# Fitting a nanobody to a Capnocytophaga DUF4286 protein

A phenylalanine on a strand of the target, the DUF4286 domain-containing protein from Capnocytophaga, lies where two loops of a nanobody binder converge. All structures here are computer models, and all binding outcomes are predictions drawn from them, not measurements.

Target sequence: MYIYNLTSVVSIEVQKQWLDWLKNEYALSIKNKGQIDEIRVFKILNLEKEHTYAIHHQTSSPQNLMSFIQEDIPKIQAECFRKFSDKVLMFGTELKEIEL

Starting binder: QVQLQESGGGLVQAGGSLRLSCAASGYDVHEIYTAWYRQAPGKEREFVAAIRWNGIPFYADSVKGRFTISRDNAKNTVYLQMNSLKPEDTAVYYCAARLLSGGRVYTYWGQGTQVTVSS

Here is the predicted structure of the unmutated complex.
Amino acid sequence: MYIYNLTSVVSIEVQKQWLDWLKNEYALSIKNKGQIDEIRVFKILNLEKEHTYAIHHQTSSPQNLMSFIQEDIPKIQAECFRKFSDKVLMFGTELKEIEL
Amino acid sequence: QVQLQESGGGLVQAGGSLRLSCAASGYDVHEIYTAWYRQAPGKEREFVAAIRWNGIPFYADSVKGRFTISRDNAKNTVYLQMNSLKPEDTAVYYCAARLLSGGRVYTYWGQGTQVTVSS
């Protein structure tokens, strides 16, 4: 199992528009390309003033993960910046599941 | 701790060029944003350009095509190459580092460097 995580710090003034973009455009666009099997969005708890989310992009294929990182992540960053400027900051982390 | 030192500001004729430098110390986190902001007298601070560790730059529309942000990892320094300067680019330019820790962004500012573009 592989996950590309985008931690997204979202200003309150664009939070509603950003969540609408995720729900209505973002998730569908990525899943339609077939590289990512599942998308899950989590809000980070116990932050008093920050609105921070983790977006998990899940795939079982390391080739699909690499293609997503090389082809889609730059487009996602550009689109997010175009819509929200510096009011949404994204930080990426690649994850591999470790079986216990 | 985290320190940012800007340099390279000055007086320049319209159409000219300047290169700003932001030398950083006290951090080397891969996931930080390093950005330039500017503030003209009586105006709010505005975004100019940013670069992440992976080298992808972002620009405000007002400077796109004229300004180039870059990074020298060996010198831990971020540059702003400003070409085709206009009087409206006159401002104090600030370097900023934005670090993610524990789901929060911490922002550190330099002291600012003055850029003055005369017609």
């Amino acid at each position: 199992m592989y996950i590309y995580n985008l931690t997204s710090v979202v200003s309150i003034e664009v939070q509603k528009q950003w969540l609408d973009w995720l729900k209505n455009e973002y998730a569908l666009s990525i899943k339609n390309k077939g590289q990512i099997d599942e998308i899950r969005v989590f809000k980070i708890l116990n932050l008093e003033k920050e609105h921070t989310y983790a977006i998990h992009h899940q795939t079982s294929s390391p080739q699909n993960l690499m293609s997503f990182i090389q082809e889609d992540i730059p487009k996602i960053q550009a689109e997010c910046f175009r819509k929200f400027s510096d009011k949404v900051l994204m930080f990426g982390t690649e994850l591999k599941e470790i079986e216990l | 701790q985290v320190q940012l030192q800007e340099s390279g500001g000055g007086l320049v004729q319209a159409g000219g060029s300047l290169r700003l430098s932001c030398a950083a110390s006290g951090y080397d986190v891969h996931e930080i944003y390093t950005a330039w902001y500017r503030q003209a007298p009586g105006k709010e601070r505005e975004f100019v350009a940013a670069i992440r560790w992976n080298g992808i730059p972002f620009y405000a529309d007002s400077v796109k095509g004229r300004f180039t942000i870059s990074r020298d990892n060996a010198k831990n320094t971020v540059y702003l190459q400003m070409n085709s300067l206009k009087p409206e680019d006159t401002a104090v330019y600030y370097c900023a580092a934005r670090l993610l820790s524990g789901g929060r962004v911490y922002t550190y500012w330099g002291q600012g460097t003055q850029v003055t573009v005369s017609s």

Numbering is sequential along each chain, and all substitutions are in the binder. The target's Phe91 forms a hydrophobic patch with Val9 and Leu89, covered by the binder's CDR1 and CDR3 loops. CDR2 meets a target helix bearing Pro74, Gln77 and Phe81.

## CDR3 and the strand patch

Q: What would you expect R104E to do to binding strength?

A: Probably very little, so the starting design stays. Binder Arg104 forms a salt bridge with target Glu50. Glutamate puts like charges together but hydrogen bonds to the backbone of target Glu48 and Glu50, which may compensate.

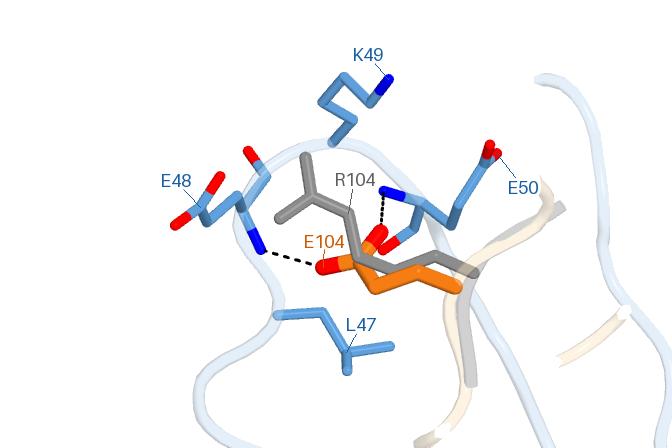
R104E, with the old side chain gray, the new one orange, and target Leu47, Glu48 and Glu50 blue. Dashes in these pictures mark polar contacts in a single prediction; the text goes by what most predictions agree on, which may be fewer bonds.

Q: Would R104Y with V105E strengthen the binder's grip?

A: No, the predicted grip is far weaker. Binder Val105 originally nestles against target Val9, Leu89 and Phe91. The variant has no reliable pose, but burying a charge in that oily patch is plausibly costly.

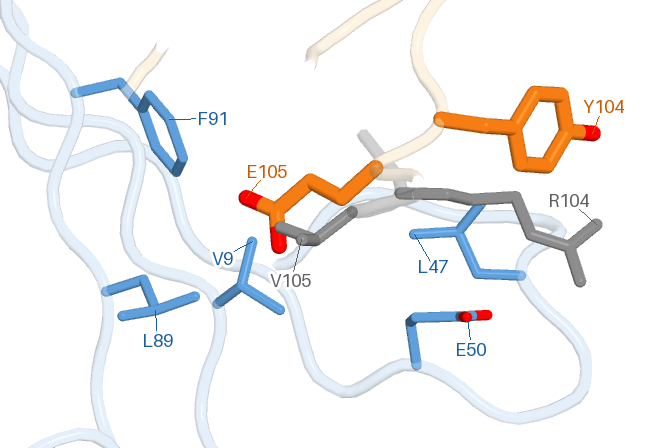
V105E and R104Y laid onto the earlier design's pose, near target Val9, Glu50, Leu89 and Phe91.

Q: Where does a design with Y33F, L100W, R104Y and V105W stand against the best so far?

A: Far behind in predicted binding, with its placement uncertain. Binder Tyr33 had hydrogen bonded to the backbone of target Met90, and phenylalanine lacks its hydroxyl. The tryptophans may also crowd target Phe91, which binder Leu100 and Val105 had covered.

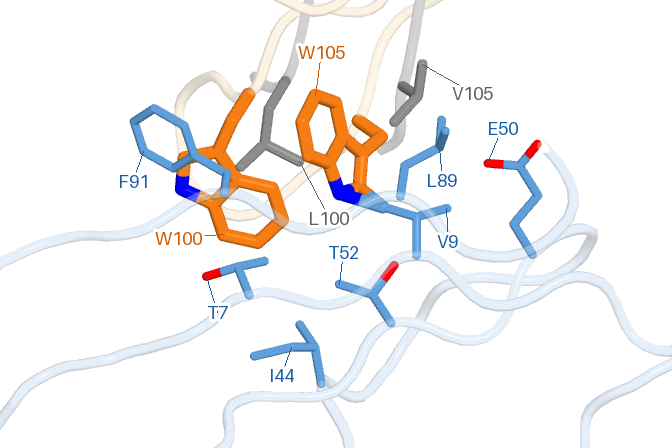
V105W and L100W near target Thr7, Val9, Leu89 and Phe91.

Q: Would I32V with R98N bind better or worse than the best design so far?

A: Worse, the prediction says. Binder Ile32 has no steady contact, whereas Arg98 pairs with target Asp86 and lies against Leu89. Asparagine may be too short to reach them, though no dependable pose confirms this.

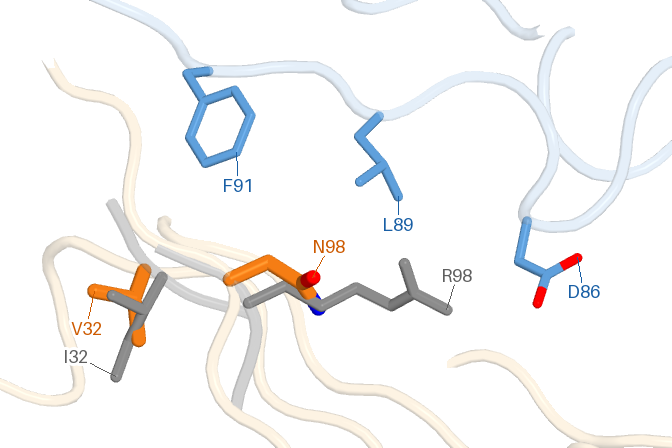
R98N and I32V with target Asp86, Leu89 and Phe91.

Q: Following E31R, I56V, S101L and V105L, how does the binder compare?

A: It is predicted to bind comparably, so the starting design remains. Binder Leu105 covers the same patch as valine, and positions 31 and 101 still lack steady contacts. Binder Val56 loses isoleucine's hold on target Pro74, and the salt bridge to target Glu50 disappears.

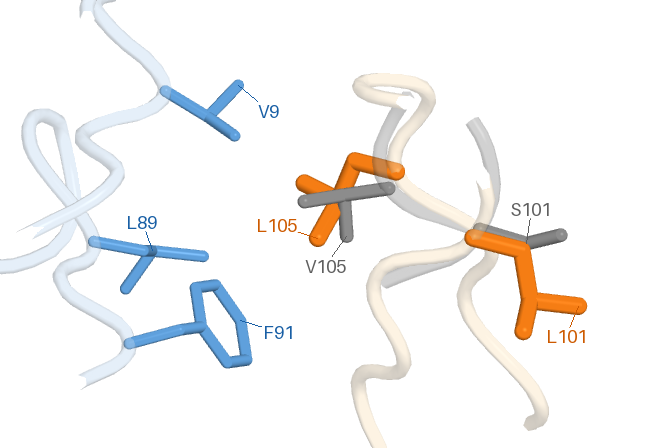
V105L and S101L with target Val9, Leu89 and Phe91.

## CDR2 between helix and strand

Q: Would R52Y be preferred for engaging the target?

A: Yes, it is predicted to bind far better and is carried forward. Arginine only grazes target Gln77 and Met90; tyrosine also brushes Phe81, Ser85 and Val88. Neighbouring binder Trp53 now settles against target Leu6, Gln77 and Met90, although binder Arg98 loses its salt bridge. The benefit may be indirect, with a neutral ring seating the loop better than a charged chain.

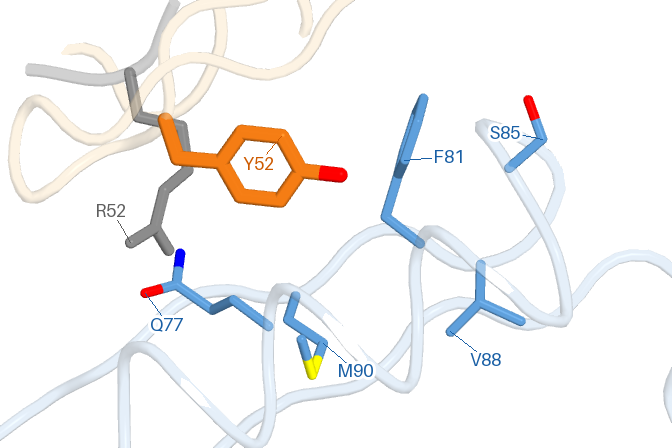
R52Y among target Gln77, Phe81, Ser85, Val88 and Met90.

## The loops around target Phe91

Q: What should Y33I with V105L do to binding strength?

A: Strengthen it, by prediction, and both are kept. In the preceding model, neither Tyr33 nor Val105 of the binder rests on target Phe91; both replacements do. Binder Leu105 adds a backbone hydrogen bond to target Glu50. Fuller coverage of the patch may explain the gain, but neither substitution is tested alone.

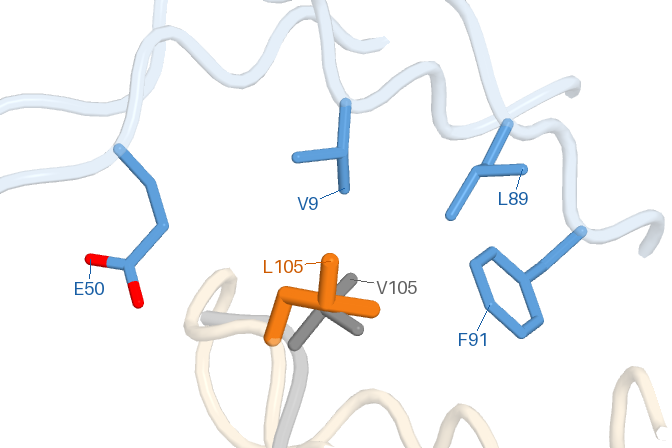
V105L against target Val9, Glu50, Leu89 and Phe91.

Q: Would I33A with Y59L tighten the grip?

A: No, the modelled grip weakens. Alanine gives up isoleucine's contacts with target Leu89 and Phe91, while binder position 59 skims target Phe81 either way. CDR3 also loses hydrogen bonds to target Asn46 and Glu50. A gap at binder position 33 seems the likelier cause.

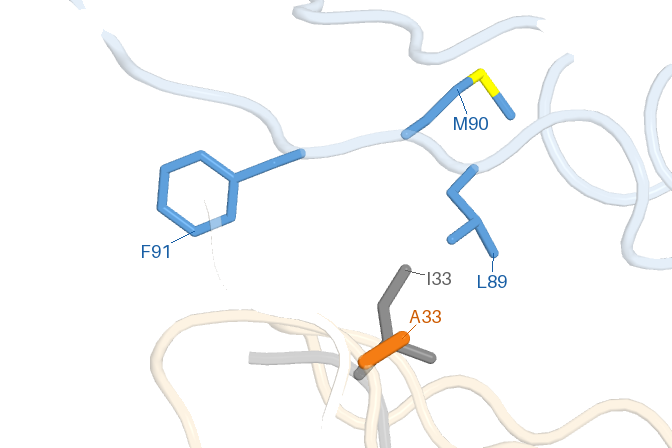
I33A beside target Leu89, Met90 and Phe91.

Q: Where does W53T stand relative to the best design so far?

A: About level in predicted binding, so tryptophan stays. Binder Trp53 spans target Leu6, Gln77, Met90, Phe91 and Gly92, while threonine keeps only Phe91. The salt bridge from binder Arg98 to target Asp86 returns, perhaps offsetting the loss.

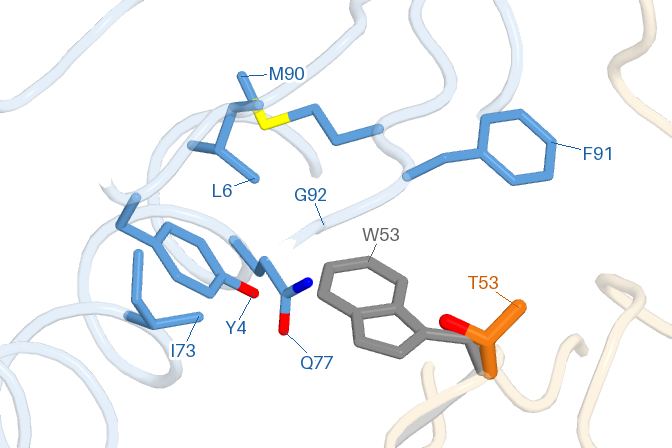
W53T with target Leu6, Gln77, Met90, Phe91 and Gly92.

Q: Would G103L with L105D bind better or worse?

A: Far worse, as computed. Binder Asp105 loses target Leu89 and Phe91 and sits near the like charge of Glu50. Binder Leu103 touches target Ile44 but forfeits glycine's backbone hydrogen bond to target Thr52. Either change could hurt.

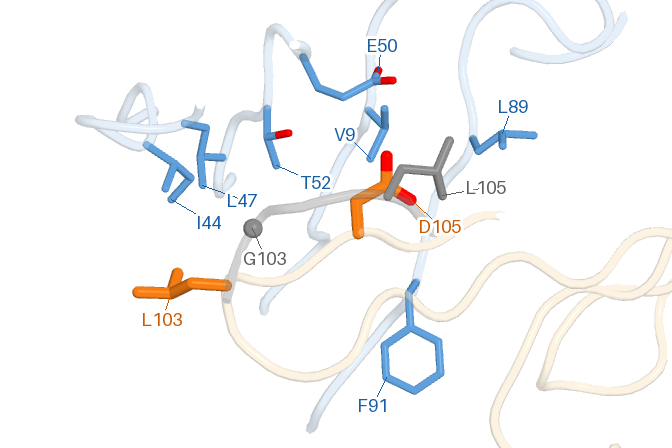
L105D and G103L near target Val9, Ile44, Glu50 and Thr52.

## The helix face and nearby strand

Q: Following D28P, I32L, I56L and R98K, how does binding compare?

A: It is predicted to improve, and all four are carried forward. Binder Leu56 keeps target Pro74 and adds Gln77, while binder Lys98 lies against target Leu89 as arginine did. Binder positions 28 and 32 make no steady contact. The added helix contact may help, but its share is unknown.

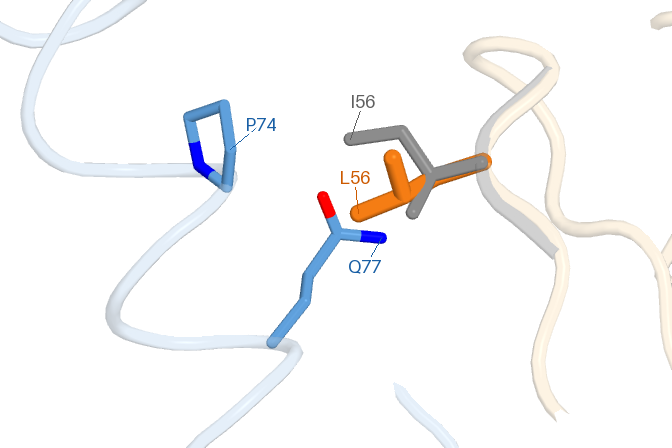
I56L against target Pro74 and Gln77.

Q: Would a design with I33W, Y52H, W53N and F58T be preferred?

A: No, the best design so far is expected to bind better. Binder Trp33 adds contact with target Asp86, and binder position 52 still touches only lightly. However, binder Asn53 retains only target Phe91, and binder Thr58 only target Phe81. The lost aromatic surface probably outweighs the addition.

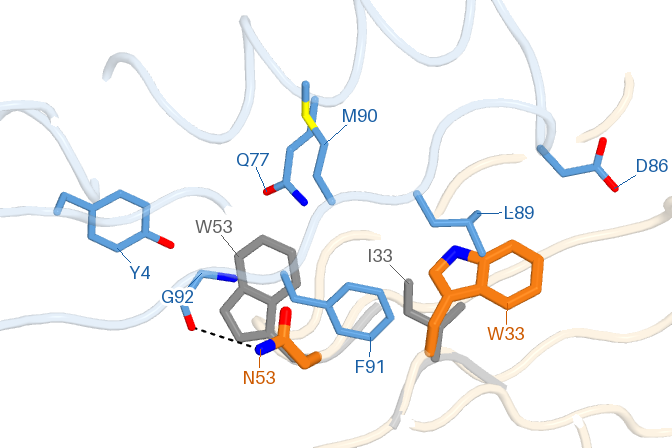
W53N and I33W with target Gln77, Asp86, Leu89 and Phe91.

## The CDR3 tip

Q: What would you expect from N54G, K98G, R104N and L105D?

A: Much weaker predicted binding, with no trustworthy pose. The original binder residues supply a hydrogen bond to target Gln77 and contacts with target Leu47, Glu50 and the hydrophobic patch. Aspartate facing that patch is again a suspect, though not isolated.

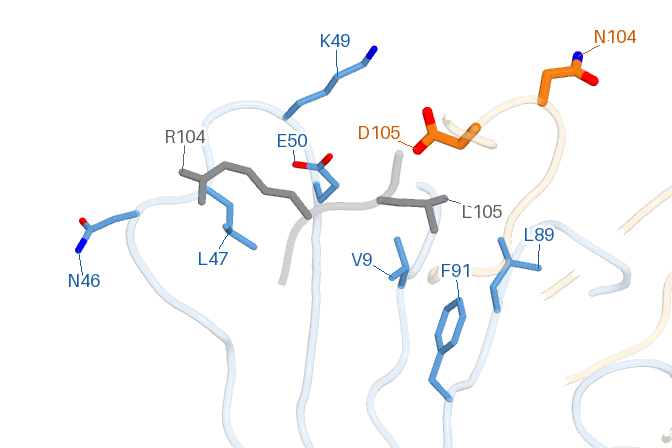
L105D and R104N laid onto the earlier design's pose, near target Val9, Leu47, Glu50 and Phe91.

Q: Would G103R with L105Y strengthen the grip?

A: No, the computed grip is far weaker. Binder Tyr105 still covers the patch, but the backbone hydrogen bonds to target Glu50 and Thr52 vanish as binder Arg103 meets target Ile44. Binder Arg104 also lets go of target Asn46 and Leu47, suggesting that added bulk displaces the loop.

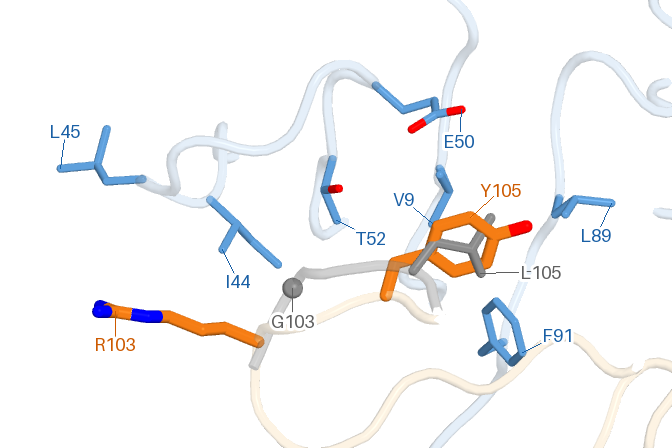
L105Y and G103R near target Ile44, Glu50, Thr52 and Phe91.

Q: Where does F58L with L105W stand?

A: Far behind, by prediction. Binder Leu58 keeps target Phe81 but loses Gln77 and Ala78. Binder Trp105 reaches the patch without leucine's backbone hydrogen bond, and binder Ile33 loses target Phe91. One replacement may be too small and the other too large.

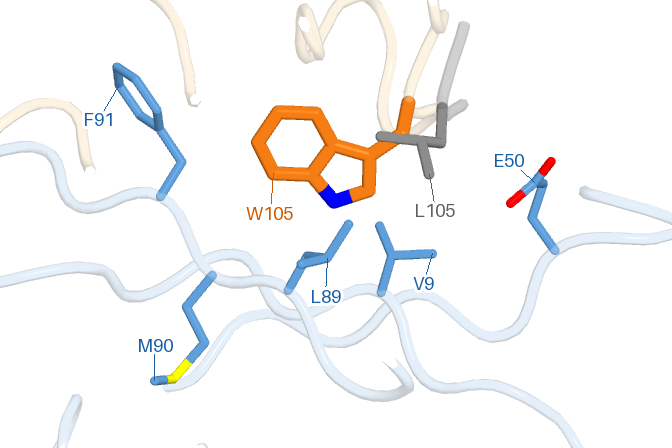
L105W against target Val9, Leu89 and Phe91.

## CDR2 and the interface rim

Q: Would W53Q with F58K bind better or worse?

A: Far worse in the prediction. Binder Gln53 keeps only target Phe91, binder Lys58 loses target Gln77, and binder Leu56 leaves target Pro74. Since threonine was tolerated at 53 in an earlier design, the lost ring at 58 is the stronger suspect.

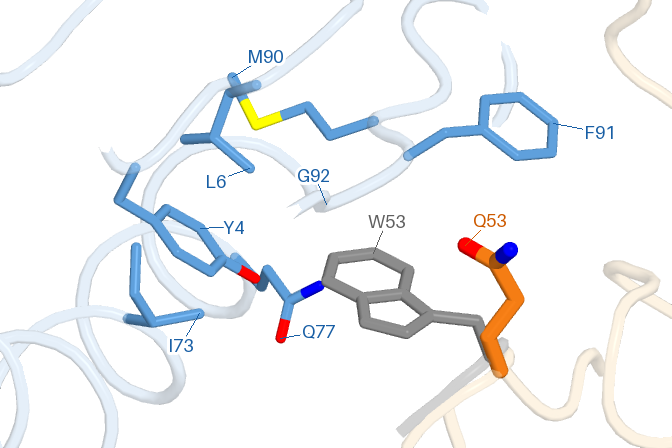
W53Q with target Leu6, Gln77, Met90 and Phe91.

Q: Following H30S, P57T, K98Y and S101L, how does the binder compare?

A: Predicted binding is similar, and none is adopted. Binder Tyr98 rests on target Leu89 as lysine did, and the other substituted positions make no steady contact. Binder Tyr37 gains packing against target Asp86, perhaps balancing contacts lost by binder Trp53 and Leu105.

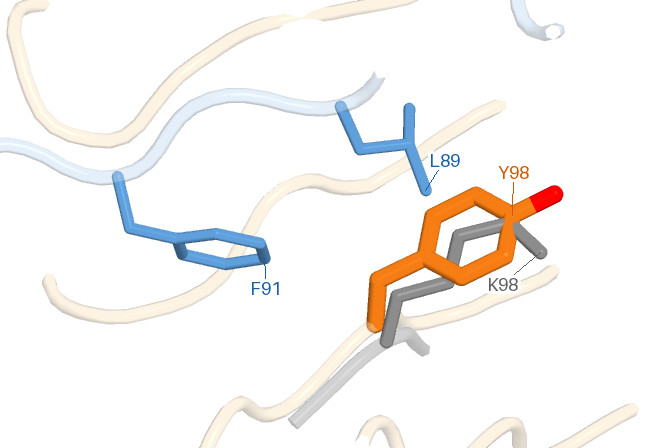
K98Y beside target Leu89 and Phe91.

## The whole interface

The best design overall carries D28P, I32L, Y33I, R52Y, I56L, R98K and V105L. It is predicted to bind far better than the start, and its interface is modelled with confidence.

Final binder: QVQLQESGGGLVQAGGSLRLSCAASGYPVHELITAWYRQAPGKEREFVAAIYWNGLPFYADSVKGRFTISRDNAKNTVYLQMNSLKPEDTAVYYCAAKLLSGGRLYTYWGQGTQVTVSS

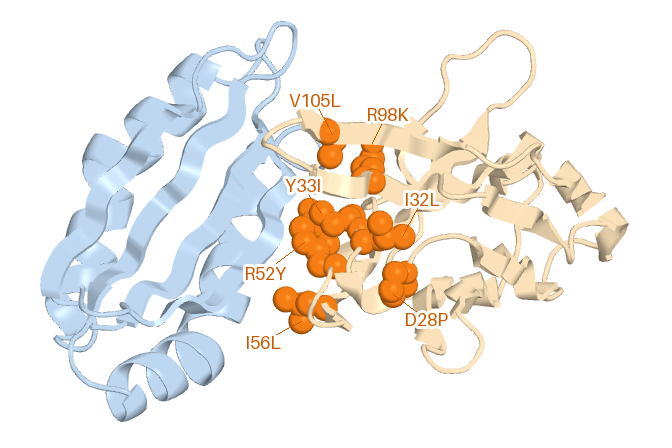
The final complex, with the target pale blue, the binder pale orange and side chains that differ from the start as orange spheres.

The predictions favor medium-sized aliphatic side chains over target Val9, Leu89 and Phe91, supplied by binder Ile33, Leu100 and Leu105. Along the target helix they favor binder Leu56 and an aromatic Phe58. Tyrosine in place of arginine at binder position 52 is the only gain traced to a single substitution. Binder Gly103 and Leu105 add backbone hydrogen bonds that appear worth preserving, while positions 53, 98 and 104 tolerate some replacements, and neither starting salt bridge seems essential.

The predictions disfavor designs with an acidic or bulky aromatic residue at binder position 105, a large side chain at 103, alanine at 33, or no ring at 58. Each of these warnings comes from combined substitutions, so the individual costs remain inferences.